The target was a BRO-N domain-containing protein from Staphylococcus.

Target sequence: MIKQIFNDKEIRFIEKEDEYWAVAGDVAKVLGYSHTPHMTRLLDESEKAVHNVVTVKGKQNAVIILEIGIYEAIWNSRRDEAQEF

Starting nanobody, numbered sequentially along the chain: QVQLQESGGGLVQSGGSLRLSCAASRNNSEMLIAGWYRQAPGNQRELVASIFVVGRTNYVDSVKGRFTISRDIAENTVYLQMNSLNPEDTAVYYCKGFFKYRGVLDFYWGKGTQVTVSS

Predicted starting complex, target first:
Amino acid sequence: MIKQIFNDKEIRFIEKEDEYWAVAGDVAKVLGYSHTPHMTRLLDESEKAVHNVVTVKGKQNAVIILEIGIYEAIWNSRRDEAQEF
Amino acid sequence: QVQLQESGGGLVQSGGSLRLSCAASRNNSEMLIAGWYRQAPGNQRELVASIFVVGRTNYVDSVKGRFTISRDIAENTVYLQMNSLNPEDTAVYYCKGFFKYRGVLDFYWGKGTQVTVSS
């Protein structure tokens, strides 16, 4: 498991099938989504999966997303910011 | 810094076609996602179509079947083919791109191109 810091928040990465996947909840927190499903329901099924992740409460199933899914989540989160960029 | 330049706008009669192009200034930048937006007078700018690095496309319902977004990866250019145009398509069309350059991710807007559809 690899961890990266973004805006003082940690994103966990998991190597799966020779690709790196990010824990979706971590990405959602960084991007300011109130609930992870609000972010992930907009992504293609090929870009997300369920994976066991170790937490302080033990192993739990979490949604993971491909790097391209992160880019799409960023695009979707800023879709309506037409005049300030 | 990436700069986007739209071209291909103009005046066309209802039922006609136009092809918009949006060229990026830096060929060594990676266009991850691009989209076309439009803004009619008095309205908010709205997304019309988008295209992702894997080639997946999305369209607003009012243009499905009439508009096609595509891109040329080698030329860092995105296109919008607009067929069966009607007066309601009249707007300034803007290109928006999400780019990766030397590890930096950022959004860029073009300056817009006017599309006018007469009845």
């Amino acid at each position: 498991m690899i961890k990266q810091i973004f805006n003082d928040k940690e994103i966990r990465f998991i190597e799966k099938e020779d690709e790196y996947w990010a824990v979706a909840g971590d990405v959602a927190k960084v991007l300011g989504y109130s609930h992870t499903p609000h972010m992930t329901r907009l992504l293609d099924e090929s870009e997300k999966a369920v994976h066991n992740v170790v937490t302080v409460k033990g192993k739990q199933n979490a949604v993971i997303i491909l790097e391209i899914g992160i880019y799409e989540a960023i695009w979707n989160s800023r879709r309506d910011e037409a005049q300030e960029f | 810094q990436v700069q986007l330049q739209e071209s291909g706008g103009g005046l066309v009669q209802s039922g006609g076609s136009l092809r918009l192009s949006c060229a990026a200034s830096r060929n060594n930048s990676e266009m991850l996602i691009a989209g076309w937006y439009r803004q009619a007078p008095g309205n908010q700018r709205e997304l019309v179509a988008s295209i992702f690095v894997v080639g997946r496309t999305n369209y607003v319902d009012s243009v499905k079947g009439r508009f096609t977004i595509s891109r040329d990866i080698a030329e860092n250019t995105v296109y919008l083919q607009m067929n069966s145009l009607n007066p309601e398509d009249t707007a300034v069309y803007y290109c928006k791109g999400f780019f990766k350059y030397r590890g930096v991710l950022d959004f860029y807007w073009g300056k817009g191109t006017q599309v006018t559809v007469s009845s």

Every structure and binding effect described here was computed rather than measured.

The first candidate changed the binder's leucine 32 to proline and isoleucine 33 to valine. Both CDR1 residues had rested on the target's Tyr71, with Ile33 also reaching Glu72 and Trp75. The prediction: a far worse binder. No reliable complex emerged, perhaps because proline distorted the loop.

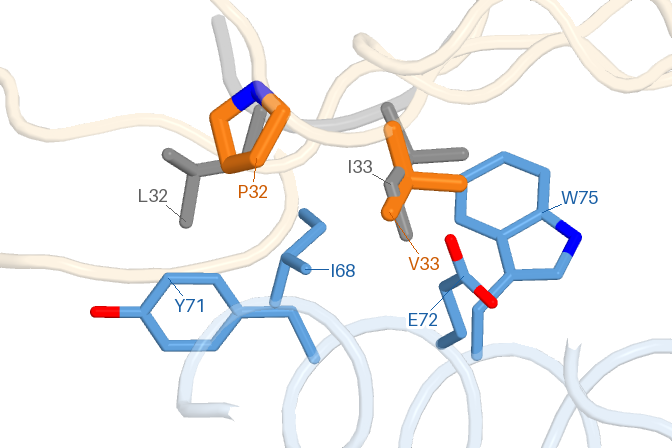
Leucine 32 to proline and isoleucine 33 to valine, with old side chains gray, new ones orange and target Tyr71, Glu72 and Trp75 blue. Throughout, dashed lines are the polar contacts of just the one model drawn; only those that persist from model to model count as bonds in the text.

Next came alanine 34 to proline in CDR1 and phenylalanine 98 to leucine in CDR3. Ala34 had grazed the target's Trp75, while Phe98 lay against Tyr71, Ile74 and Trp75. The pair was expected to lower affinity sharply. The binder could not be placed with confidence, and proline, which restricts the backbone, was again a suspect.

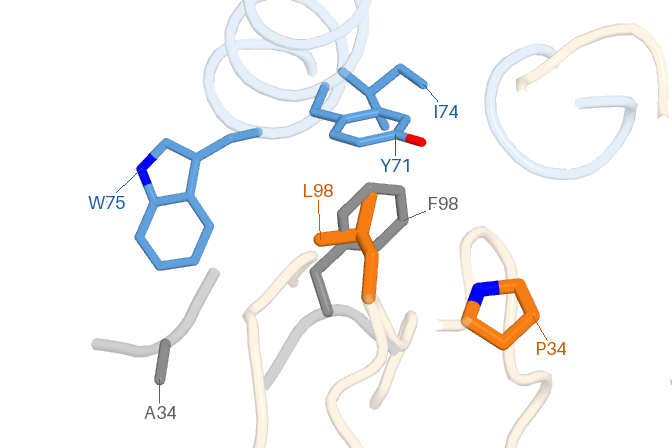
Alanine 34 to proline and phenylalanine 98 to leucine, near target Tyr71, Ile74 and Trp75.

Leucine 32 to isoleucine, at the contact with target Tyr71, was paired with arginine 56 to asparagine in CDR2. Arg56 had formed salt bridges to the target's Glu47 and Glu72. This variant was predicted to bind less tightly than the parent sequence. Ile32 kept its contact, but Asn56 only brushed Glu72, so losing the positive charge was the likelier cause.

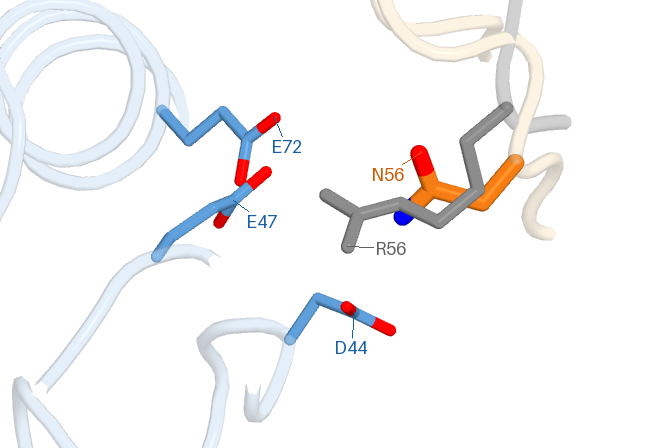
Arginine 56 to asparagine, facing target Asp44, Glu47 and Glu72.

Another candidate combined valine 54 to leucine, leucine 105 to glutamate and phenylalanine 107 to tyrosine. Val54 had skimmed the target's Ile68; in CDR3, Leu105 had met Tyr71, and Phe107 had covered Ile74, Trp75 and Arg78. Modelled binding suffered badly, leaving no dependable pose. Putting a charge against a largely hydrophobic surface may have contributed.

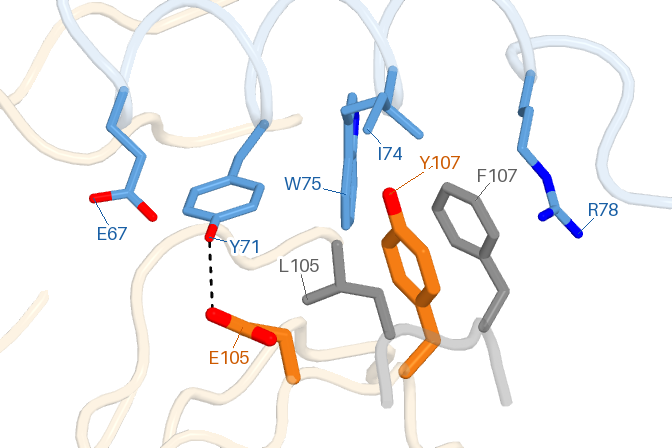
Leucine 105 to glutamate and phenylalanine 107 to tyrosine, along target Tyr71, Ile74, Trp75 and Arg78.

Leucine 32 to phenylalanine and valine 54 to proline, beside target Tyr71 and Ile68 respectively, came with lysine 96 to arginine. Lys96, in CDR3, had leaned on the target's Trp75 and hydrogen-bonded to the backbone of Arg78. The combination hurt computed binding. Pro54 had no stable contact, but Phe32 and Arg96 kept their partners, Arg96 added a salt bridge to target Glu81, and the framework gained contacts. These changes did not readily explain the loss.

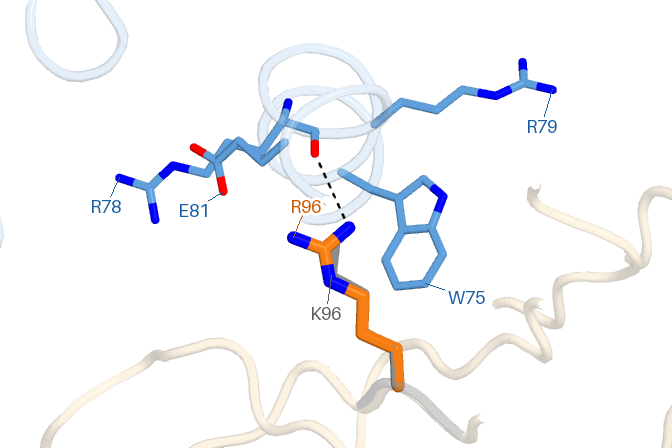
Lysine 96 to arginine, near target Trp75, Arg78 and Glu81.

Leucine 32 to phenylalanine returned alongside phenylalanine 52 to histidine and phenylalanine 98 to tyrosine. Phe52, in CDR2, had pressed on the target's Glu72 and Trp75, while the other two shared Tyr71. Binding probably deteriorated severely, according to the prediction. No convincing complex formed, possibly because two hydrophobic rings had become more polar.

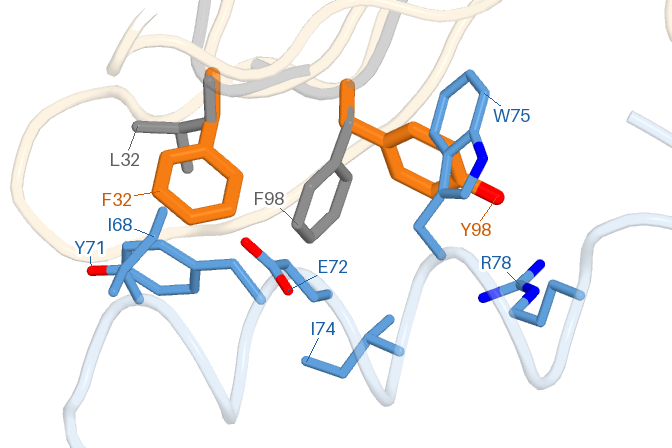
Leucine 32 to phenylalanine and phenylalanine 98 to tyrosine, around target Tyr71, Ile74 and Trp75.

Arginine 56 to valine and phenylalanine 107 to leucine altered the partner of target Glu47 and Glu72 and the ring over target Ile74, Trp75 and Arg78. The computed result: a much worse binder. Its placement was uncertain, but valine cannot form salt bridges, and leucine may have covered less of the helix.

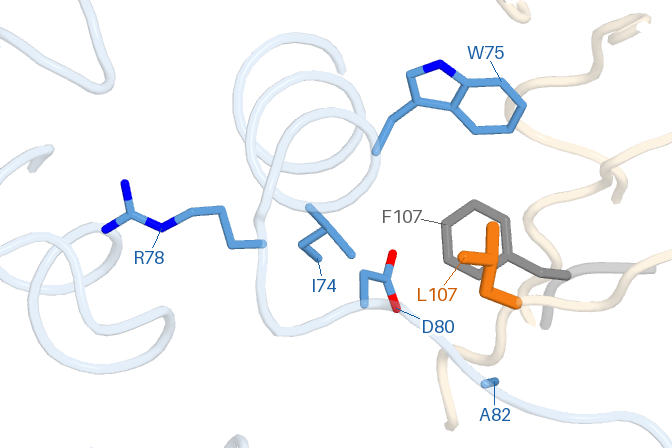
Phenylalanine 107 to leucine, beside target Ile74, Trp75 and Arg78.

Glycine 35 to arginine came with arginine 56 to aspartate. Gly35, in CDR1, had lightly touched the target's Trp75, and Arg56 had bridged its two glutamates. These mutations were expected to reduce affinity greatly, and gave no trustworthy pose. Arg35 may have crowded the tryptophan while Asp56 repelled the glutamates.

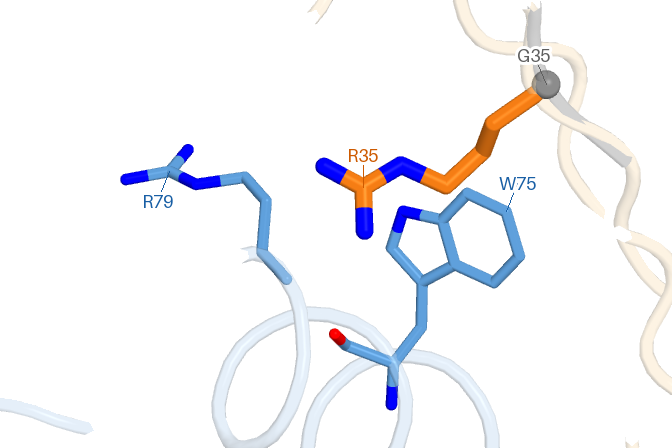
Glycine 35 to arginine, near target Trp75 and Arg79.

The next candidate carried phenylalanine 52 to tyrosine, glycine 97 to alanine and lysine 100 to asparagine. Phe52 had sat against target Glu72 and Trp75; in CDR3, Gly97 had just reached Trp75, and Lys100 had grazed Glu67 and Tyr71. The variant was predicted to bind far less tightly than the parent sequence. Without a reliable structure, the cause remained unclear.

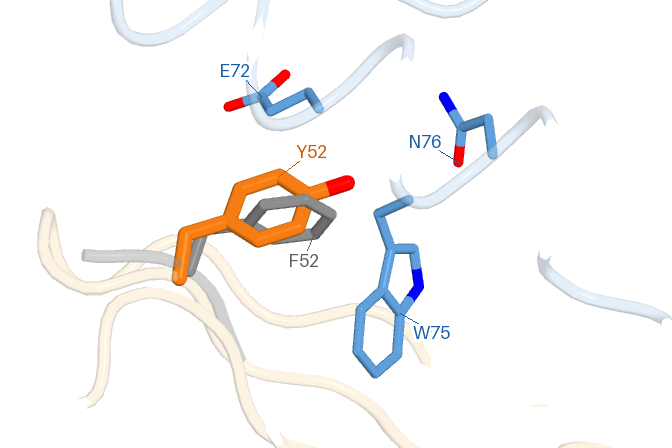
Phenylalanine 52 to tyrosine, beside target Glu72, Trp75 and Asn76.

Glycine 35 to proline, serine 50 to phenylalanine and phenylalanine 107 to threonine changed a neighbour of the target's Trp75 in each CDR. Predicted binding suffered heavily, and the binder found no well-defined position. A strained backbone at 35 or the missing ring at 107 could have been responsible.

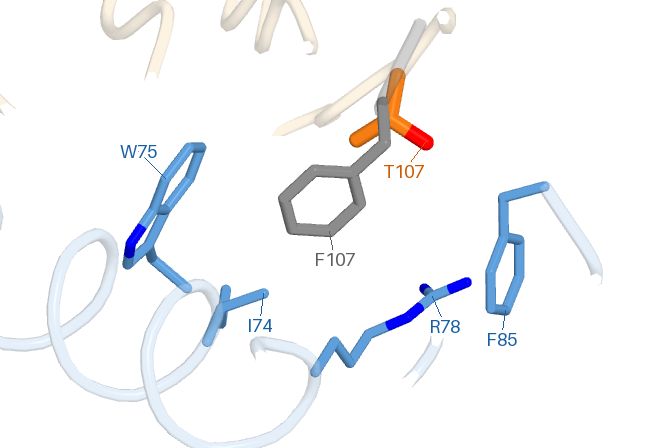
Phenylalanine 107 to threonine, near target Ile74, Trp75 and Arg78.

Isoleucine 33 to methionine and glycine 35 to valine both fell in CDR1, where Ile33 had contacted target Tyr71, Glu72 and Trp75, and Gly35 had skimmed Trp75. Together they hurt modelled binding badly. No credible pose remained, and, as with arginine and proline, there may have been too little room at 35.

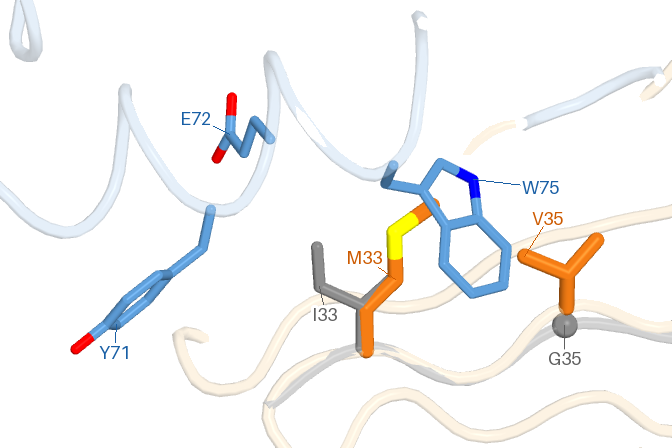
Isoleucine 33 to methionine and glycine 35 to valine, facing target Tyr71, Glu72 and Trp75.

Serine 50 to tryptophan and leucine 105 to phenylalanine enlarged residues lying on the target's Trp75 and Tyr71, respectively. Binding probably improved, by the computation, and this candidate became the parent sequence. Trp50 reached target Arg79 as well as Trp75, and Phe105 stayed on Tyr71, although the binder's Phe98 lost its Trp75 contact. Either new aromatic side chain may have helped by burying more surface.

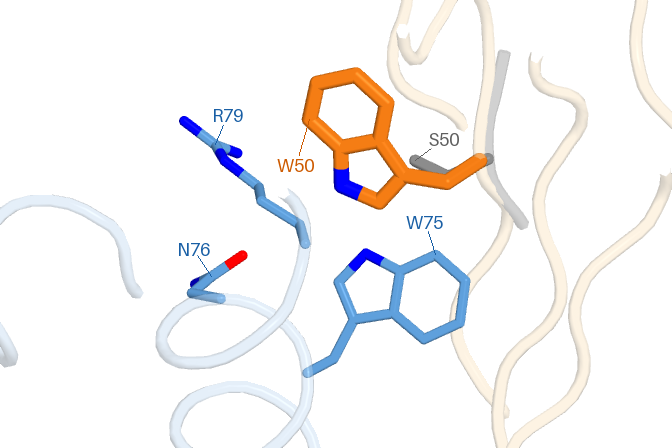
Serine 50 to tryptophan, beside target Trp75, Asn76 and Arg79.

On that background came leucine 32 to asparagine, phenylalanine 98 to arginine and phenylalanine 107 to tyrosine. Between them, the old residues had covered the target's Tyr71, Ile74, Trp75 and Arg78. The prediction: a far poorer binder. It had no clear pose, plausibly because all three mutations brought polar groups into hydrophobic contacts.

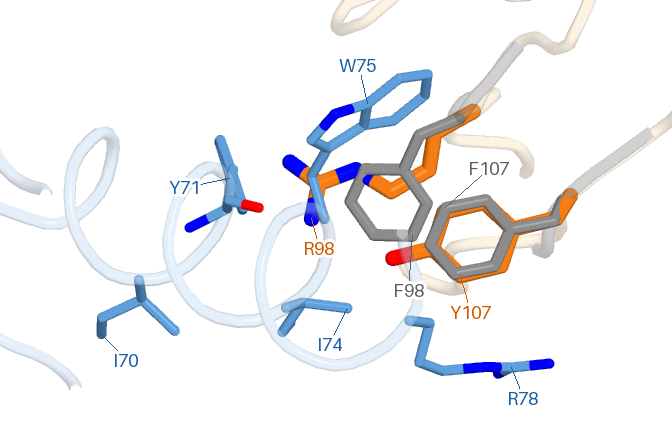
Phenylalanine 98 to arginine and phenylalanine 107 to tyrosine, along target Tyr71, Ile74, Trp75 and Arg78.

Valine 54 to serine was paired with phenylalanine 98 to leucine. Val54 had brushed the target's Glu47 and Ile68, and Phe98 had rested on Tyr71 and Ile74. The pair was expected to raise affinity, and both were carried forward. Ser54 stayed peripheral and Leu98 kept both partners, while the binder's Lys100 gained a salt bridge to target Glu67 and Phe105 reached target Ile74. A smaller residue at 98 may have let CDR3 settle closer. The result also suggested that Pro34 had been the trouble when Leu98 first appeared, though the backgrounds differed.

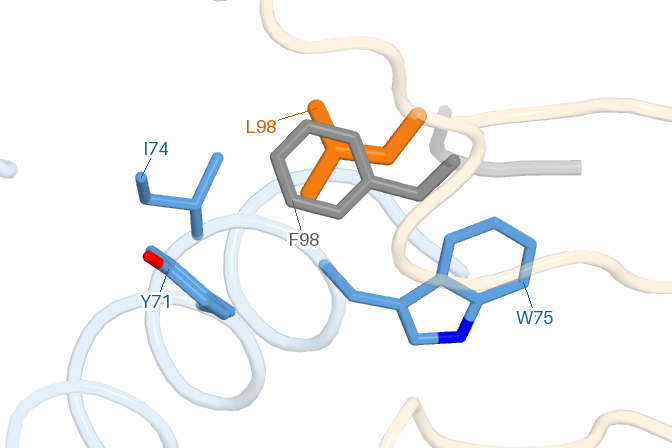
Phenylalanine 98 to leucine, against target Tyr71, Ile74 and Trp75.

Leucine 98 to phenylalanine then came with phenylalanine 105 to aspartate. Both old residues had touched the target's Tyr71 and Ile74, and Phe105 also met its Phe6. This variant was predicted to bind much less tightly than the parent sequence. Phe98 held its contacts, but Asp105 kept only a faint one with Tyr71. Since earlier parents had tolerated Phe98, the small, charged aspartate was the likelier culprit.

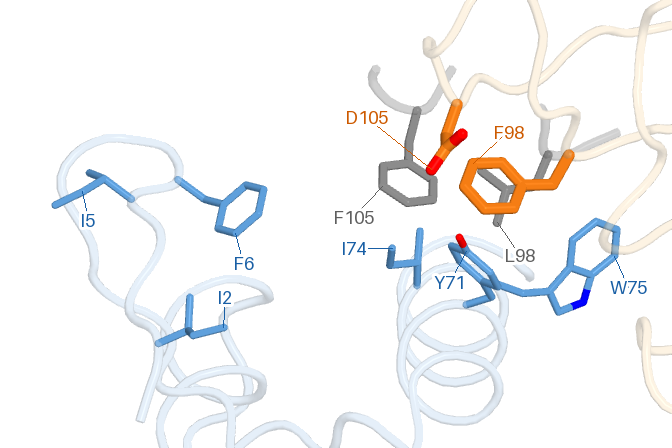
Leucine 98 to phenylalanine and phenylalanine 105 to aspartate, near target Phe6, Tyr71 and Ile74.

Another candidate changed isoleucine 33 to valine, phenylalanine 52 to tyrosine and valine 53 to tyrosine. On the target, Ile33 had contacted Tyr71, Glu72 and Trp75, Phe52 had met Glu72, and Val53 had met Ile68. Modelled binding improved, and all three were kept. Val33 gave up Glu72, Tyr52 added a hydrogen bond to target Asn76, and Tyr53 spanned Ile68 and Tyr71. The added CDR2 contacts may explain the gain, though Val33 and Tyr52 had each appeared in a losing candidate, so context probably mattered.

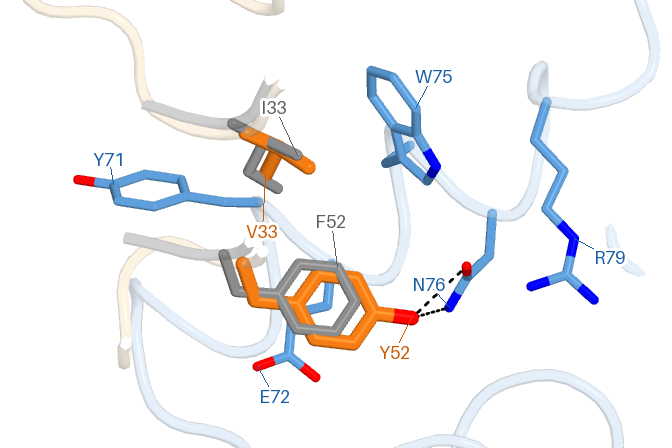
Isoleucine 33 to valine and phenylalanine 52 to tyrosine, beside target Tyr71, Glu72, Trp75 and Asn76.

Leucine 32 to phenylalanine was then combined with aspartate 106 to proline. Leu32 had lain on the target's Tyr71, and Asp106, in CDR3, on its Lys3. The pair hurt predicted binding. Phe32 stayed on Tyr71 and the binder's Lys100 joined it, but Pro106 made no lasting contact and Tyr53 lost both partners. The larger ring may have displaced Tyr53, or proline may have bent CDR3.

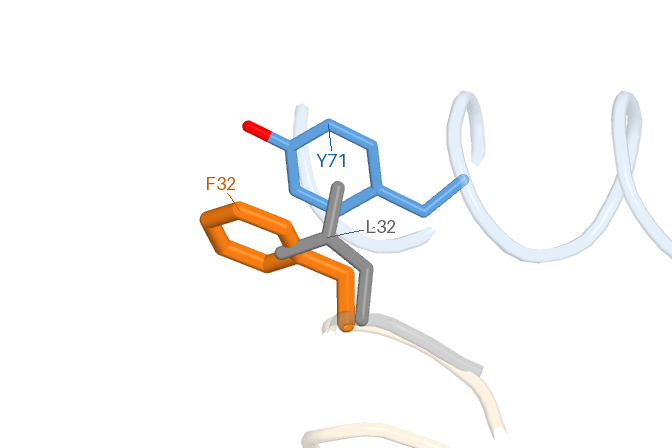
Leucine 32 to phenylalanine, next to target Tyr71.

The best design overall therefore carried Val33, Trp50, Tyr52, Tyr53, Ser54, Leu98 and Phe105. It was predicted to bind far better than the starting nanobody, with moderate confidence in the modelled interface.

Final sequence: QVQLQESGGGLVQSGGSLRLSCAASRNNSEMLVAGWYRQAPGNQRELVAWIYYSGRTNYVDSVKGRFTISRDIAENTVYLQMNSLNPEDTAVYYCKGLFKYRGVFDFYWGKGTQVTVSS

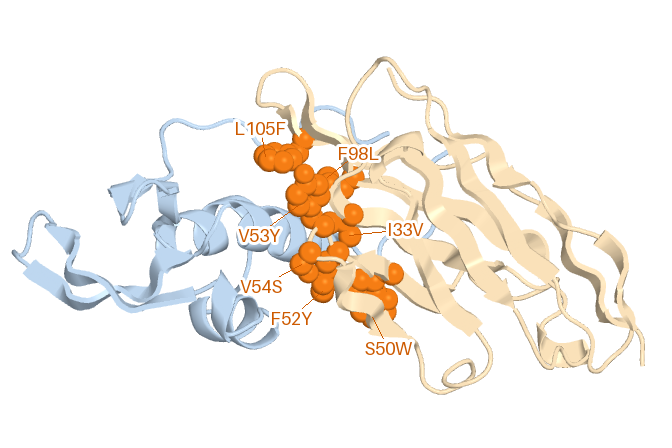
The final complex, with the target pale blue, the binder pale orange and side chains that differ from the start as orange spheres.

The predictions favored a binder that covered the target's helical Tyr71, Ile74 and Trp75 with hydrophobic side chains: aliphatic at binder positions 32, 33 and 98, and aromatic at 50, 105 and 107. Tyrosines at 52 and 53 extended that cover to target Asn76 and Ile68. Around it, positive charges met the target's acids, with Arg56 bridging Glu47 and Glu72 and Lys100 pairing with Glu67. The binder's Lys96 and framework Tyr37 both rested on Trp75 and hydrogen-bonded to the target's backbone.

The predictions disfavored candidates that removed Arg56, put an acid at 105, replaced Leu32 or Phe107, enlarged Gly35 or introduced proline into a CDR. Because every mutation arrived with others, these preferences were inferred from combinations.